# Exploring a nanobody interface with a bacterial DUF1016 protein

The target, a bacterial DUF1016 N-terminal domain-containing protein: MKKDDITALYTPDFIQEIKRIVTNARQKAYAAINSAMVEAYWQMGKRIVEQEQQGKDRADYGSQLLKSLSKELTAEFGKGFPVNSLYYFRQFYLAFPEKLPTAWGILTCHITSVC

The starting binder, a 123-residue nanobody: QVQLVETGGGLVQAGGSLRLSCVASGGTDRIFITGWFRQAPGKERDFVAGIFRGMPMIYYQDSVKGRFTISRDNAKNTVYLQMNSLKPEDTAVYYCKAGSDPEDDPFRVYTVWGRGTLVTVSS

The two are predicted to dock like this:
């Protein structure tokens, strides 16, 4: 009948409400982090493609660029930047070069000190 | 050649819901990303949501987060956009776009657009 011999400490509705609050907060936090990382991946892809243009006269430059970049990012930030992921960031930018949200424009203006 | 067809557009009242479908045909095994864009009257075409095939990554424009959900059914070669809590400012022609890479040059990317489907959200 009773759980843990403590009756009327709370109803099942109370626990479900607390669980919903925690679940909703976690989902919002995850979505915000995911969105920021996807924007960063697009910007990384763009910069990778720009770098490839500078070195396209060298044999295997694109492949070597991704391998070297992966090694550098792994050394600095740990796992999460294998060559295959960097390849997908590059492909992401190439497939969807249409400008993503206004944060890009604001950041570019701030970085260059030109508005 | 990859071809995309959007369906599911229509007229809906504010607060309502619609589900858009982007059905792909042709070399669909080479598609690595599919996205939804929209173009309101007098505006530029704007990104809405995107989904990768090979990675668990989904991206939404800030104005649609929490209201729109993008998903994929690989068996049907279909990408969906579930649009809930619709607002008049969501009124636009919705286009899907796919990115694919050719078998002989994986560093090249081909893109294709669908024809679009009109979504009208009335007050």
């Amino acid at each position: 009948m009773k759980k843990d011999d403590i009756t009327a400490l709370y109803t099942p509705d109370f626990i479900q409400e607390i669980k919903r609050i925690v679940t909703n907060a976690r989902q919002k936090a995850y979505a915000a982090i995911n969105s920021a990382m996807v924007e960063a991946y697009w910007q990384m892809g763009k910069r990778i493609v720009e770098q490839e243009q500078q070195g396209k006269d060298r044999a295997d430059y694109g492949s070597q660029l991704l391998k070297s970049l992966s090694k550098e990012l792994t050394a600095e930030f740990g796992k999460g930047f294998p060559v295959n992921s960097l390849y997908y960031f590059r492909q992401f930018y190439l497939a969807f070069p249409e400008k993503l949200p206004t944060a890009w424009g604001i950041l570019t203006c701030h970085i260059t000190s030109v508005c | 050649q990859v071809q995309l067809v959007e369906t599911g557009g229509g007229l809906v009242q504010a607060g309502g819901s619609l589900r858009l479908s982007c059905v792909a045909s042709g070399g669909t095994d080479r598609i690595f990303i599919t996205g939804w864009f929209r173009q309101a009257p007098g505006k530029e075409r704007d990104f809405v949501a995107g989904i990768f095939r090979g990675m668990p990554m989904i991206y939404y424009q800030d104005s649609v987060k929490g209201r729109f959900t993008i998903s994929r059914d690989n068996a049907k070669n279909t990408v969906y956009l579930q649009m809930n809590s619709l607002k008049p400012e969501d009124t636009a022609v919705y286009y899907c776009k796919a990115g694919s890479d050719p078998e002989d040059d994986p560093f090249r990317v081909y893109t294709v657009w669908g024809r679009g489907t009109l979504v009208t959200v009335s007050s």

The site is mostly helical, taking in target Val38, Tyr41 and the stretch from Tyr87 to Ala95, followed by a loop carrying Phe96 and Glu98. Residues belong to the binder unless marked as the target's, and numbering is sequential, not an antibody scheme.

Every structure here is computed, and each binding outcome is judged from those models rather than measured. Each round alters the parent, the best design so far.

## Round 1

Asp101 in CDR3 hydrogen-bonds to target Tyr87. What effect does D101Y have on binding?

Prediction: Unfavourable. The variant has no reliable pose, perhaps because a bulky ring fits poorly where a short polar group sat.

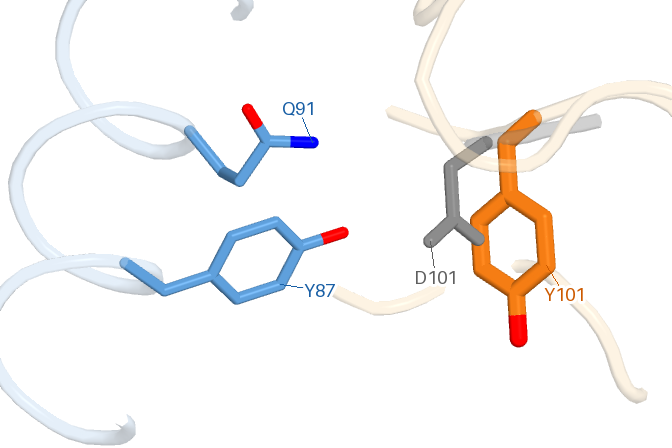
D101Y overlaid on the parent's pose near target Tyr87 and Gln91, with the old side chain gray, the new one orange and target residues blue. In every panel, a dashed line is a polar contact in that particular model; the description keeps to bonds found in a majority of the models.

## Round 2

Ile33 touches target Phe92 and Phe96; Met57, target Val38 and Tyr41; Phe107, target Leu66, Tyr87 and Arg90; and Val109, target Gln91, Leu94 and Ala95. What is the net effect of I33L + M57F + F107L + V109G?

Prediction: A large loss in binding, with no dependable placement. Shrinking positions 107 and 109 plausibly strips away nonpolar contact, though no substitution is isolated.

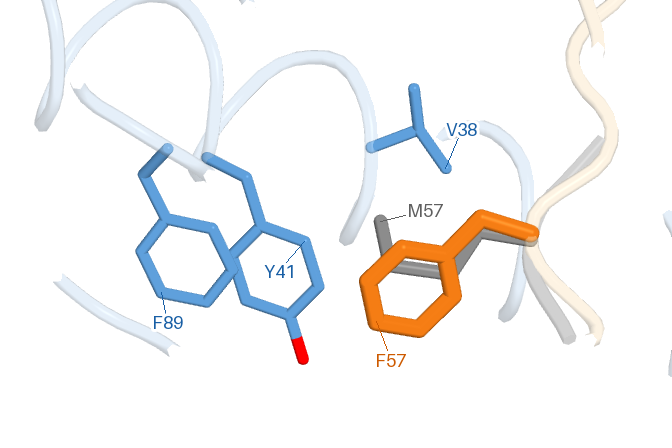
M57F overlaid on the parent's pose beside target Val38, Tyr41 and Phe89.

## Round 3

Met55 rests on target Tyr88, Ile58 grazes target Asn34 and Val38, and Ile33 and Phe107 lie against target aromatics. How does I33V + M55I + I58T + F107L stack up against the parent?

Prediction: Far behind it, and not confidently docked. Both rounds so far that change Ile33 and Phe107 fare badly, casting suspicion on those positions without separating them.

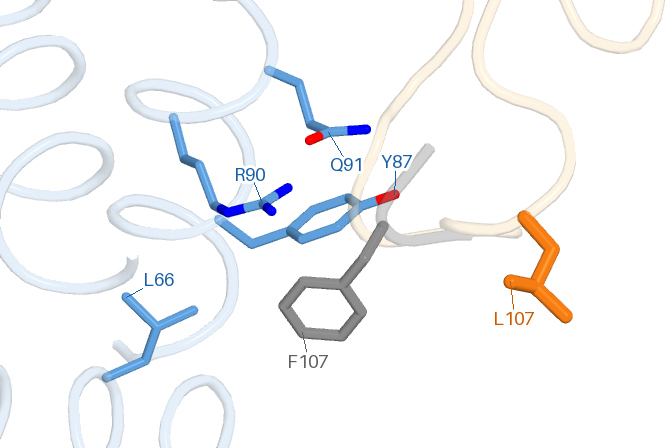
F107L overlaid on the parent's pose among target Leu66, Tyr87, Arg90 and Gln91.

## Round 4

The backbone of Pro106 in CDR3 hydrogen-bonds to target Tyr87 and Gln91. Would P106R tighten or loosen the grip?

Prediction: Tighten it. Arg106 keeps both bonds and lays its long side chain against target Tyr87, the likely source of the gain. Tyr59 also trades contact with target Leu100 for a hydrogen bond to target Lys99. This variant becomes the parent.

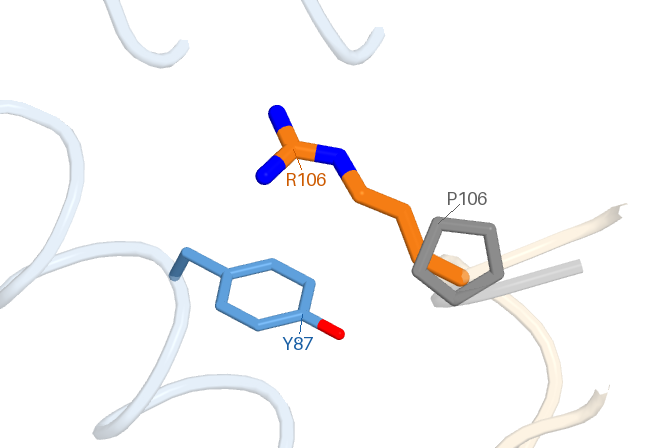
P106R beside target Tyr87.

## Round 5

Phe32 in CDR1 covers target Gln91 and Ala95, while Arg106 leans on target Tyr87. How does F32L + R106Q affect binding?

Prediction: Binding suffers, and the pose is uncertain. Losing the broad ring, the arginine's contact, or both could be responsible.

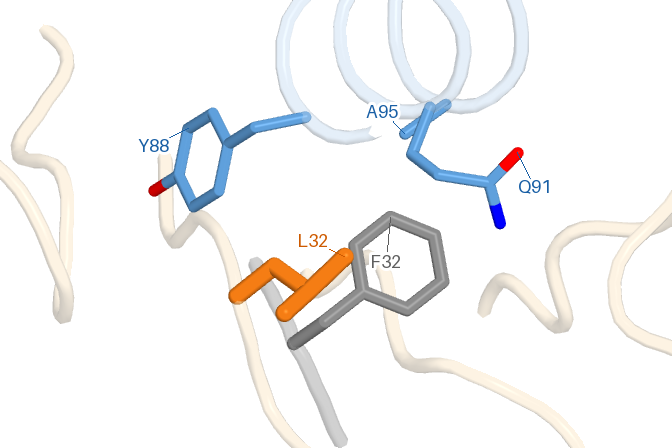
F32L near target Tyr88, Gln91 and Ala95.

## Round 6

Tyr59 in CDR2 touches target Val38 and hydrogen-bonds to target Lys99; Thr111 meets target Ala95. What is the net result of Y59E + T111W?

Prediction: A large loss, with no convincing pose. Glutamate puts charge beside a nonpolar valine and tryptophan may crowd the helix; either could matter.

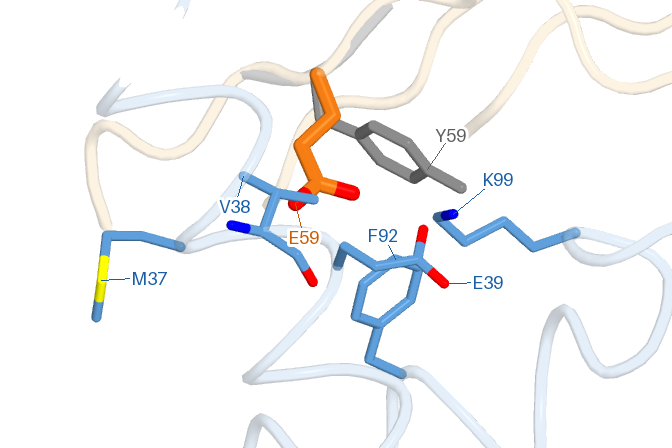
Y59E overlaid on the parent's pose near target Val38, Glu39, Phe92 and Lys99.

## Round 7

Phe32 sits over target Gln91 and Ala95, and Tyr59 contacts target Val38 and Lys99. How does F32A + Y59F compare with the parent?

Prediction: Behind it, without a trustworthy pose. Alanine removes a whole ring whereas phenylalanine drops only a hydroxyl, making position 32 the likelier cause.

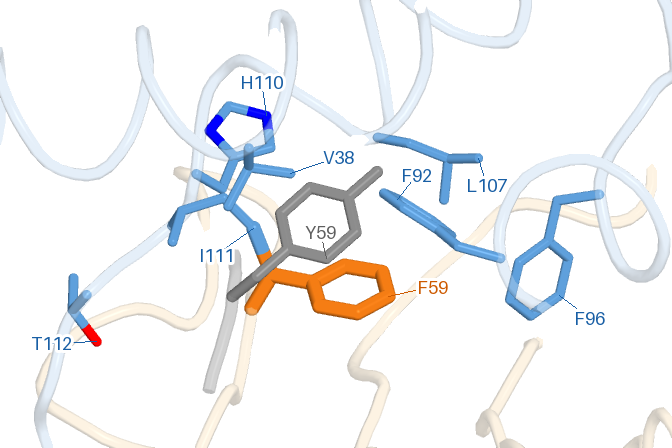
Y59F with target residues including Val38, Phe92 and Phe96.

## Round 8

Ile33 in CDR1 nestles against target Phe92 and Phe96. Would I33A strengthen or weaken the hold?

Prediction: Weaken it greatly. This substitution alone leaves the binder without a reliable pose, probably because a methyl group cannot fill the space against the two rings.

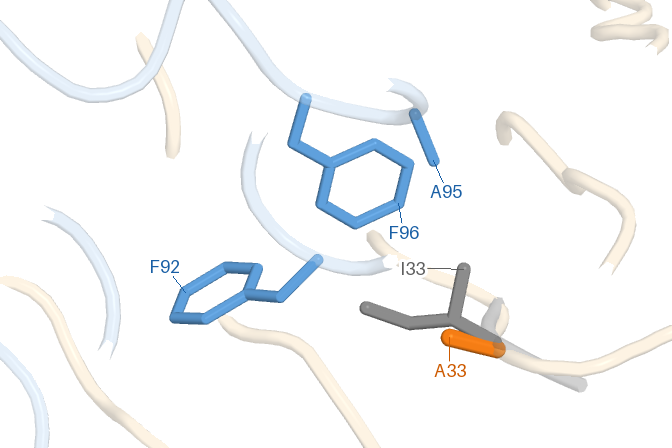
I33A overlaid on the parent's pose by target Phe92, Ala95 and Phe96.

## Round 9

Phe52 touches target Phe92, and Tyr59 target Val38 and Lys99. Gly54 has no steady partner, and Arg108 only brushes target Gln91. What does F52I + G54V + Y59L + R108K do to binding?

Prediction: Binding suffers badly, and no clear pose emerges. Removing two aromatic rings from CDR2 is a plausible but unisolated cause.

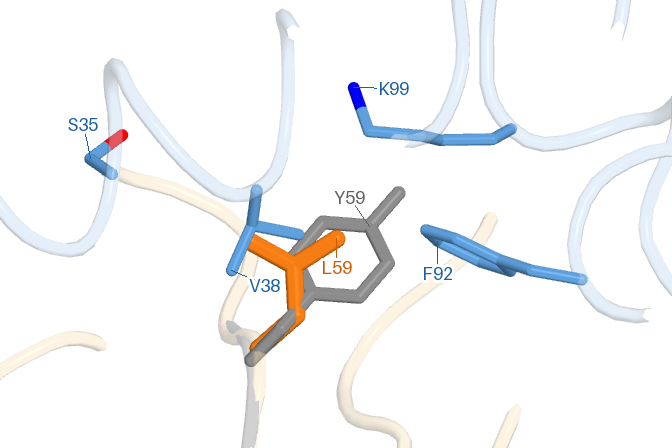
Y59L overlaid on the parent's pose near target Ser35, Val38, Phe92 and Lys99.

## Round 10

Val109 in CDR3 sits among target Gln91, Leu94 and Ala95. What is the net effect of V109F?

Prediction: A large loss in binding. The pose becomes unreliable, suggesting that this spot on the helix has too little room for a ring.

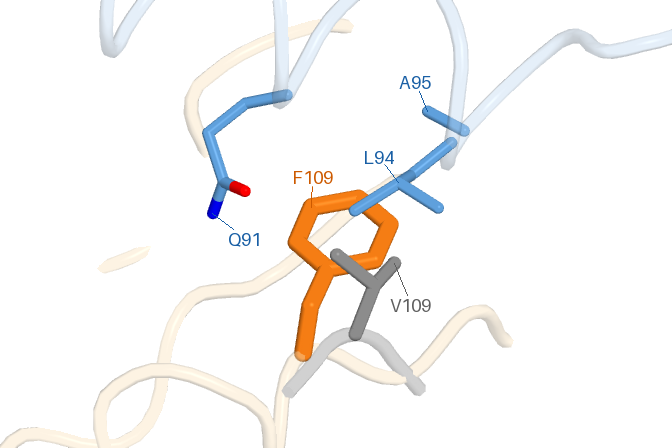
V109F among target Gln91, Leu94 and Ala95.

## Round 11

Tyr59 touches target Val38 and hydrogen-bonds to target Lys99, while Asp101 bonds to target Tyr87. How does Y59F + D101N stack up against the parent?

Prediction: Ahead of it. Phe59 contacts target Val38 and Phe92, Asn101 only skims target Tyr87 and Gln91, and Phe107 gains contact with target Tyr87. Better nonpolar packing may outweigh the lost hydrogen bonds, although the credit cannot be divided. Both substitutions carry forward.

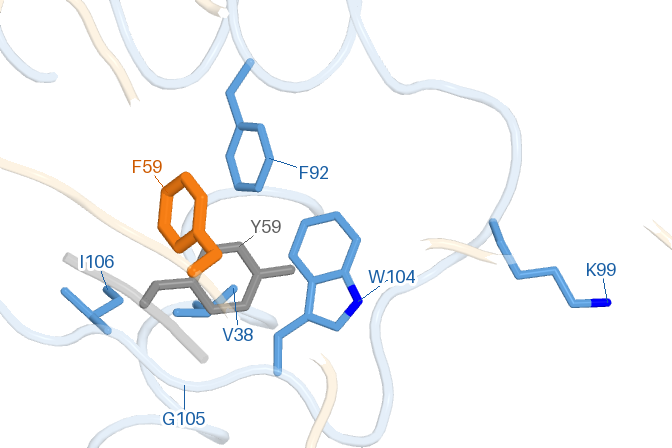
Y59F with target residues including Val38, Phe92 and Lys99.

## Round 12

Met57 rests on target Tyr41. Arg106 lies against target Tyr87, its backbone bonding to that residue and target Gln91. Would M57Q + R106K tighten or loosen the grip?

Prediction: Tighten it. Gln57 meets target Asn34 and Val38, a partly polar patch that may suit an amide. Lys106 keeps only the backbone bonds, while Phe32 gains target Tyr88 and Met55 gains target Tyr41. The benefit may be spread across these contacts, and both substitutions enter the parent.

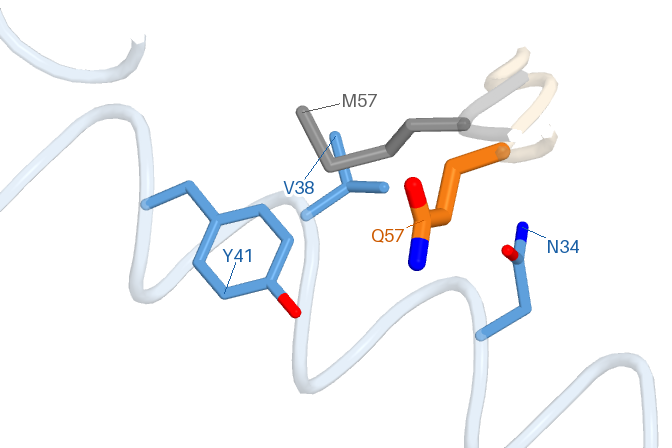
M57Q near target Asn34, Val38 and Tyr41, with the old binder laid onto the new pose.

## Round 13

Phe59 contacts target Val38, Phe92, Phe96 and Lys99. Lys97 hydrogen-bonds to the backbone of target Ala95, lies along target Phe96 and forms a salt bridge with target Glu98. What effect does F59V + K97N have?

Prediction: Strongly unfavourable. The binder shifts: Val59 meets target Trp104, Asn97 scarcely reaches target Phe96, and framework Phe37 and Phe47 leave that ring. New contacts from Arg53 and Gly54 apparently cannot replace the lost ring and salt bridge.

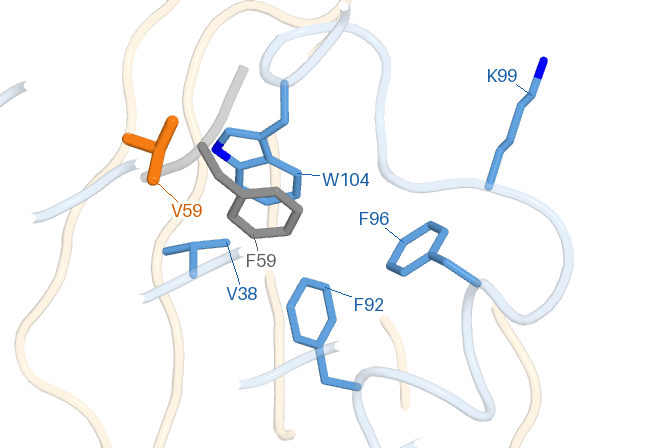
F59V with target Val38, Phe92, Phe96, Lys99 and Trp104.

## Round 14

Gly54 bonds through its backbone to target Tyr88, as Lys106 does to target Tyr87 and Gln91. Gln57 touches target Asn34 and Val38, and Phe59 the patch around target Phe92. What is the net result of G54Y + Q57L + F59Y + K106P?

Prediction: A net loss in binding. Tyr54 meets target Tyr88, Leu57 meets target Val38 and Tyr41, and Pro106 keeps the backbone bonds. However, the pose shifts, Tyr59 touches only target Val38 and Leu100, and Lys97 loses its salt bridge, which may explain the decline.

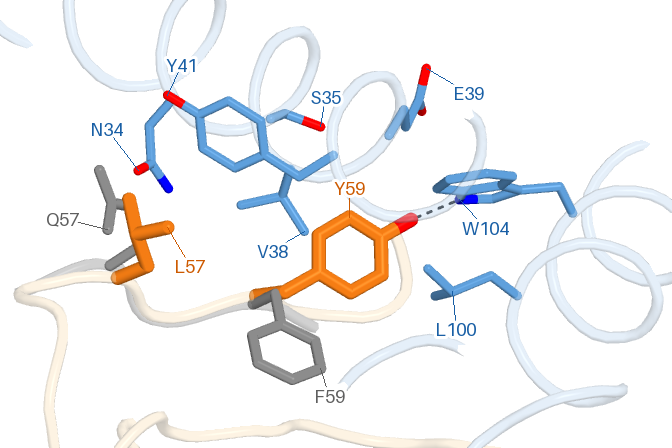
F59Y and Q57L with target residues including Asn34, Val38, Tyr41 and Leu100.

## Round 15

Gly54 makes a backbone bond to target Tyr88, and Lys106 to target Tyr87 and Gln91. How does G54Y + K106P compare with the parent?

Prediction: Roughly level, so the parent stays. Tyr54 replaces the bond with side-chain contact, Pro106 preserves its bonds, and Gln57 gains a hydrogen bond to target Tyr41. The previous round's loss therefore seems to involve Q57L, F59Y or both.

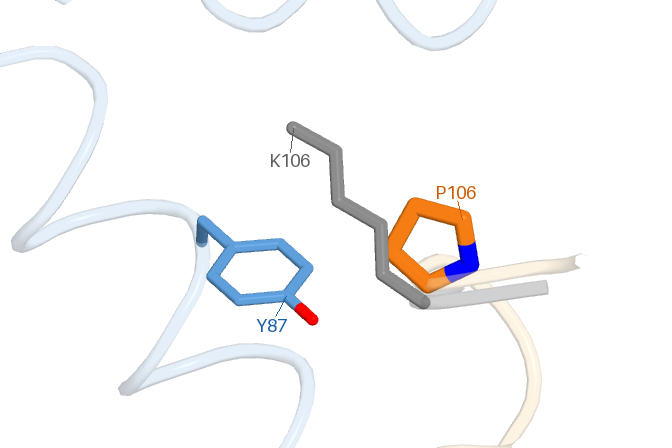
K106P beside target Tyr87.

## Round 16

Phe32 covers target Tyr88, Gln91 and Ala95, and Met55 touches target Tyr41 and Tyr88. Asn101 brushes target Tyr87 and Gln91, which bond to the Lys106 backbone. Would F32N + M55Q + N101H + K106F strengthen or weaken the hold?

Prediction: Weaken it greatly, leaving no credible pose. Amides at 32 and 55 may suit the target's rings poorly, but four simultaneous changes obscure the cause.

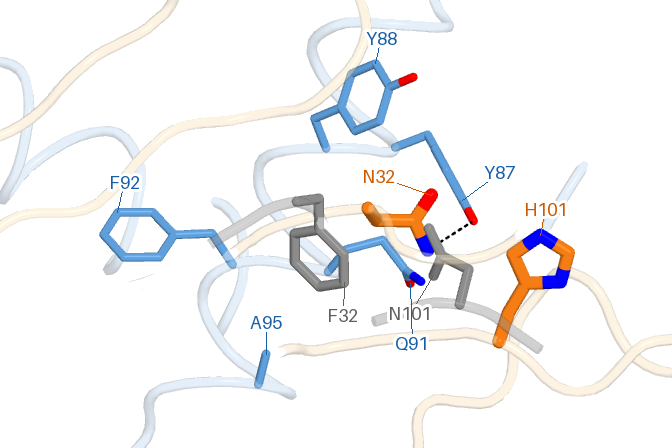
F32N and N101H near target Tyr87, Tyr88, Gln91, Phe92 and Ala95.

## Round 17

Gly35 makes only glancing contact with target Phe96. How does G35L affect binding?

Prediction: Binding suffers badly. Leu35 reaches that ring, but the binder shifts, separating Phe47 from target Phe96, Phe59 from target Phe92 and Lys65 from target Ser35. Glycine probably leaves room that the target's ring needs.

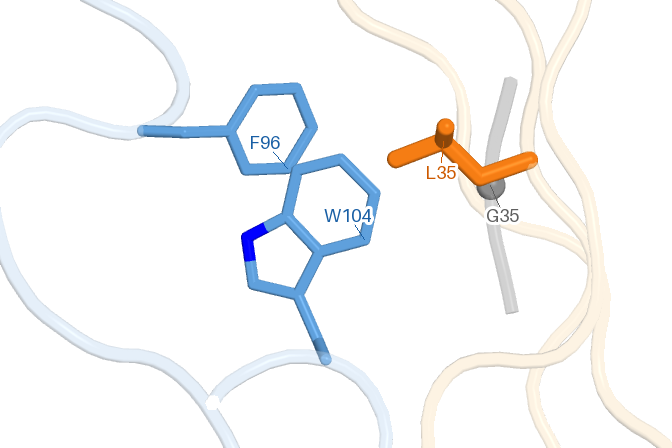
G35L near target Phe96 and Trp104.

## Round 18

Phe32 lies on target Tyr88, Gln91 and Ala95, and the Ile58 backbone bonds to target Asn34. Phe59 occupies the patch around target Phe92, and Arg108 grazes target Gln91. What is the net effect of F32V + I58F + F59V + R108Q?

Prediction: A large loss, with the placement uncertain. This fits earlier losses involving smaller residues at 32 and 59, without isolating either.

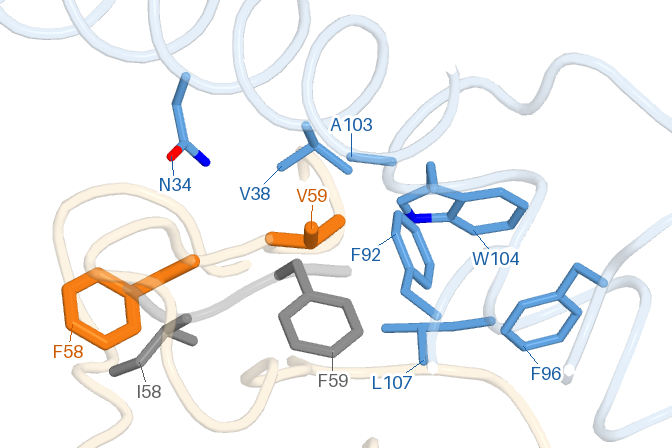
F59V and I58F with target residues including Asn34, Val38, Phe92 and Phe96.

## Round 19

Gly54 bonds to target Tyr88, and Lys106 to target Tyr87 and Gln91. Phe107 touches target Tyr87 and Arg90, and Thr111 target Ala95. How does G54Y + K106R + F107W + T111V stack up against the parent?

Prediction: Ahead of it, and all four are kept. Trp107 extends to target Gly62, Ser63 and Leu66, while Arg106 leans on target Tyr87, Tyr54 on target Tyr88 and Val111 on target Ala95. Gln57 and Arg108 add hydrogen bonds to target Tyr41 and Gln91 respectively. The broader CDR3 contact is a plausible, unisolated explanation.

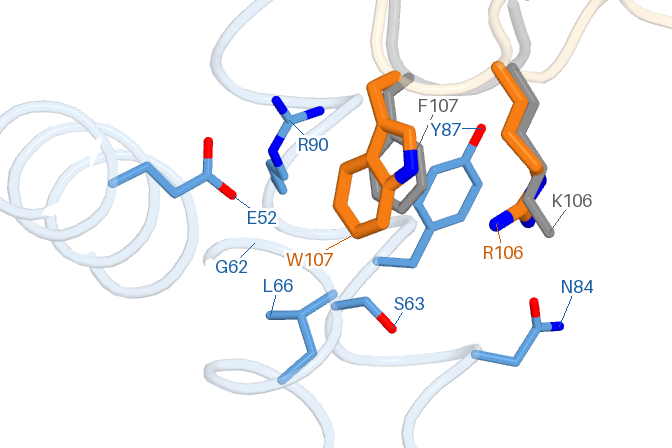
F107W and K106R with target residues including Gly62, Ser63, Leu66, Tyr87 and Arg90.

## The best design

The round 19 variant, G54Y + M57Q + Y59F + D101N + P106R + F107W + T111V relative to the start, is best overall. It is predicted to bind far better than the starting nanobody, with moderate confidence in the interface.

Its sequence: QVQLVETGGGLVQAGGSLRLSCVASGGTDRIFITGWFRQAPGKERDFVAGIFRYMPQIFYQDSVKGRFTISRDNAKNTVYLQMNSLKPEDTAVYYCKAGSNPEDDRWRVYVVWGRGTLVTVSS

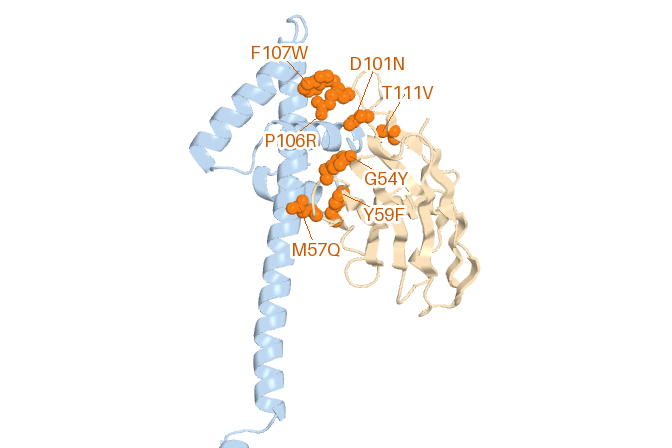
The final complex, with the target pale blue, the binder pale orange and side chains that differ from the start as orange spheres.

## What this target wants

The predictions favor a nonpolar cradle for target Phe92 and Phe96, built from Ile33, Phe37, Phe47, Phe52 and Phe59, with Gly35 leaving room. Beside it, Lys97 supplies a long, positive side chain for target Glu98.

Along the target helix from Tyr87 to Ala95, they favor aromatics at 32 and 107, compact valines at 109 and 111, and a small polar residue at 101. Position 106 keeps its backbone bonds with proline, lysine or arginine, and arginine adds contact with target Tyr87. Met55 and Gln57 suit the edge around target Tyr41, while Tyr54 appears optional.

Single substitutions give the clearest predicted warnings: avoid alanine at 33, leucine at 35, tyrosine at 101 and phenylalanine at 109. Combined substitutions also argue, less directly, against removing the rings at 32, 59 and 107 or the charge at 97.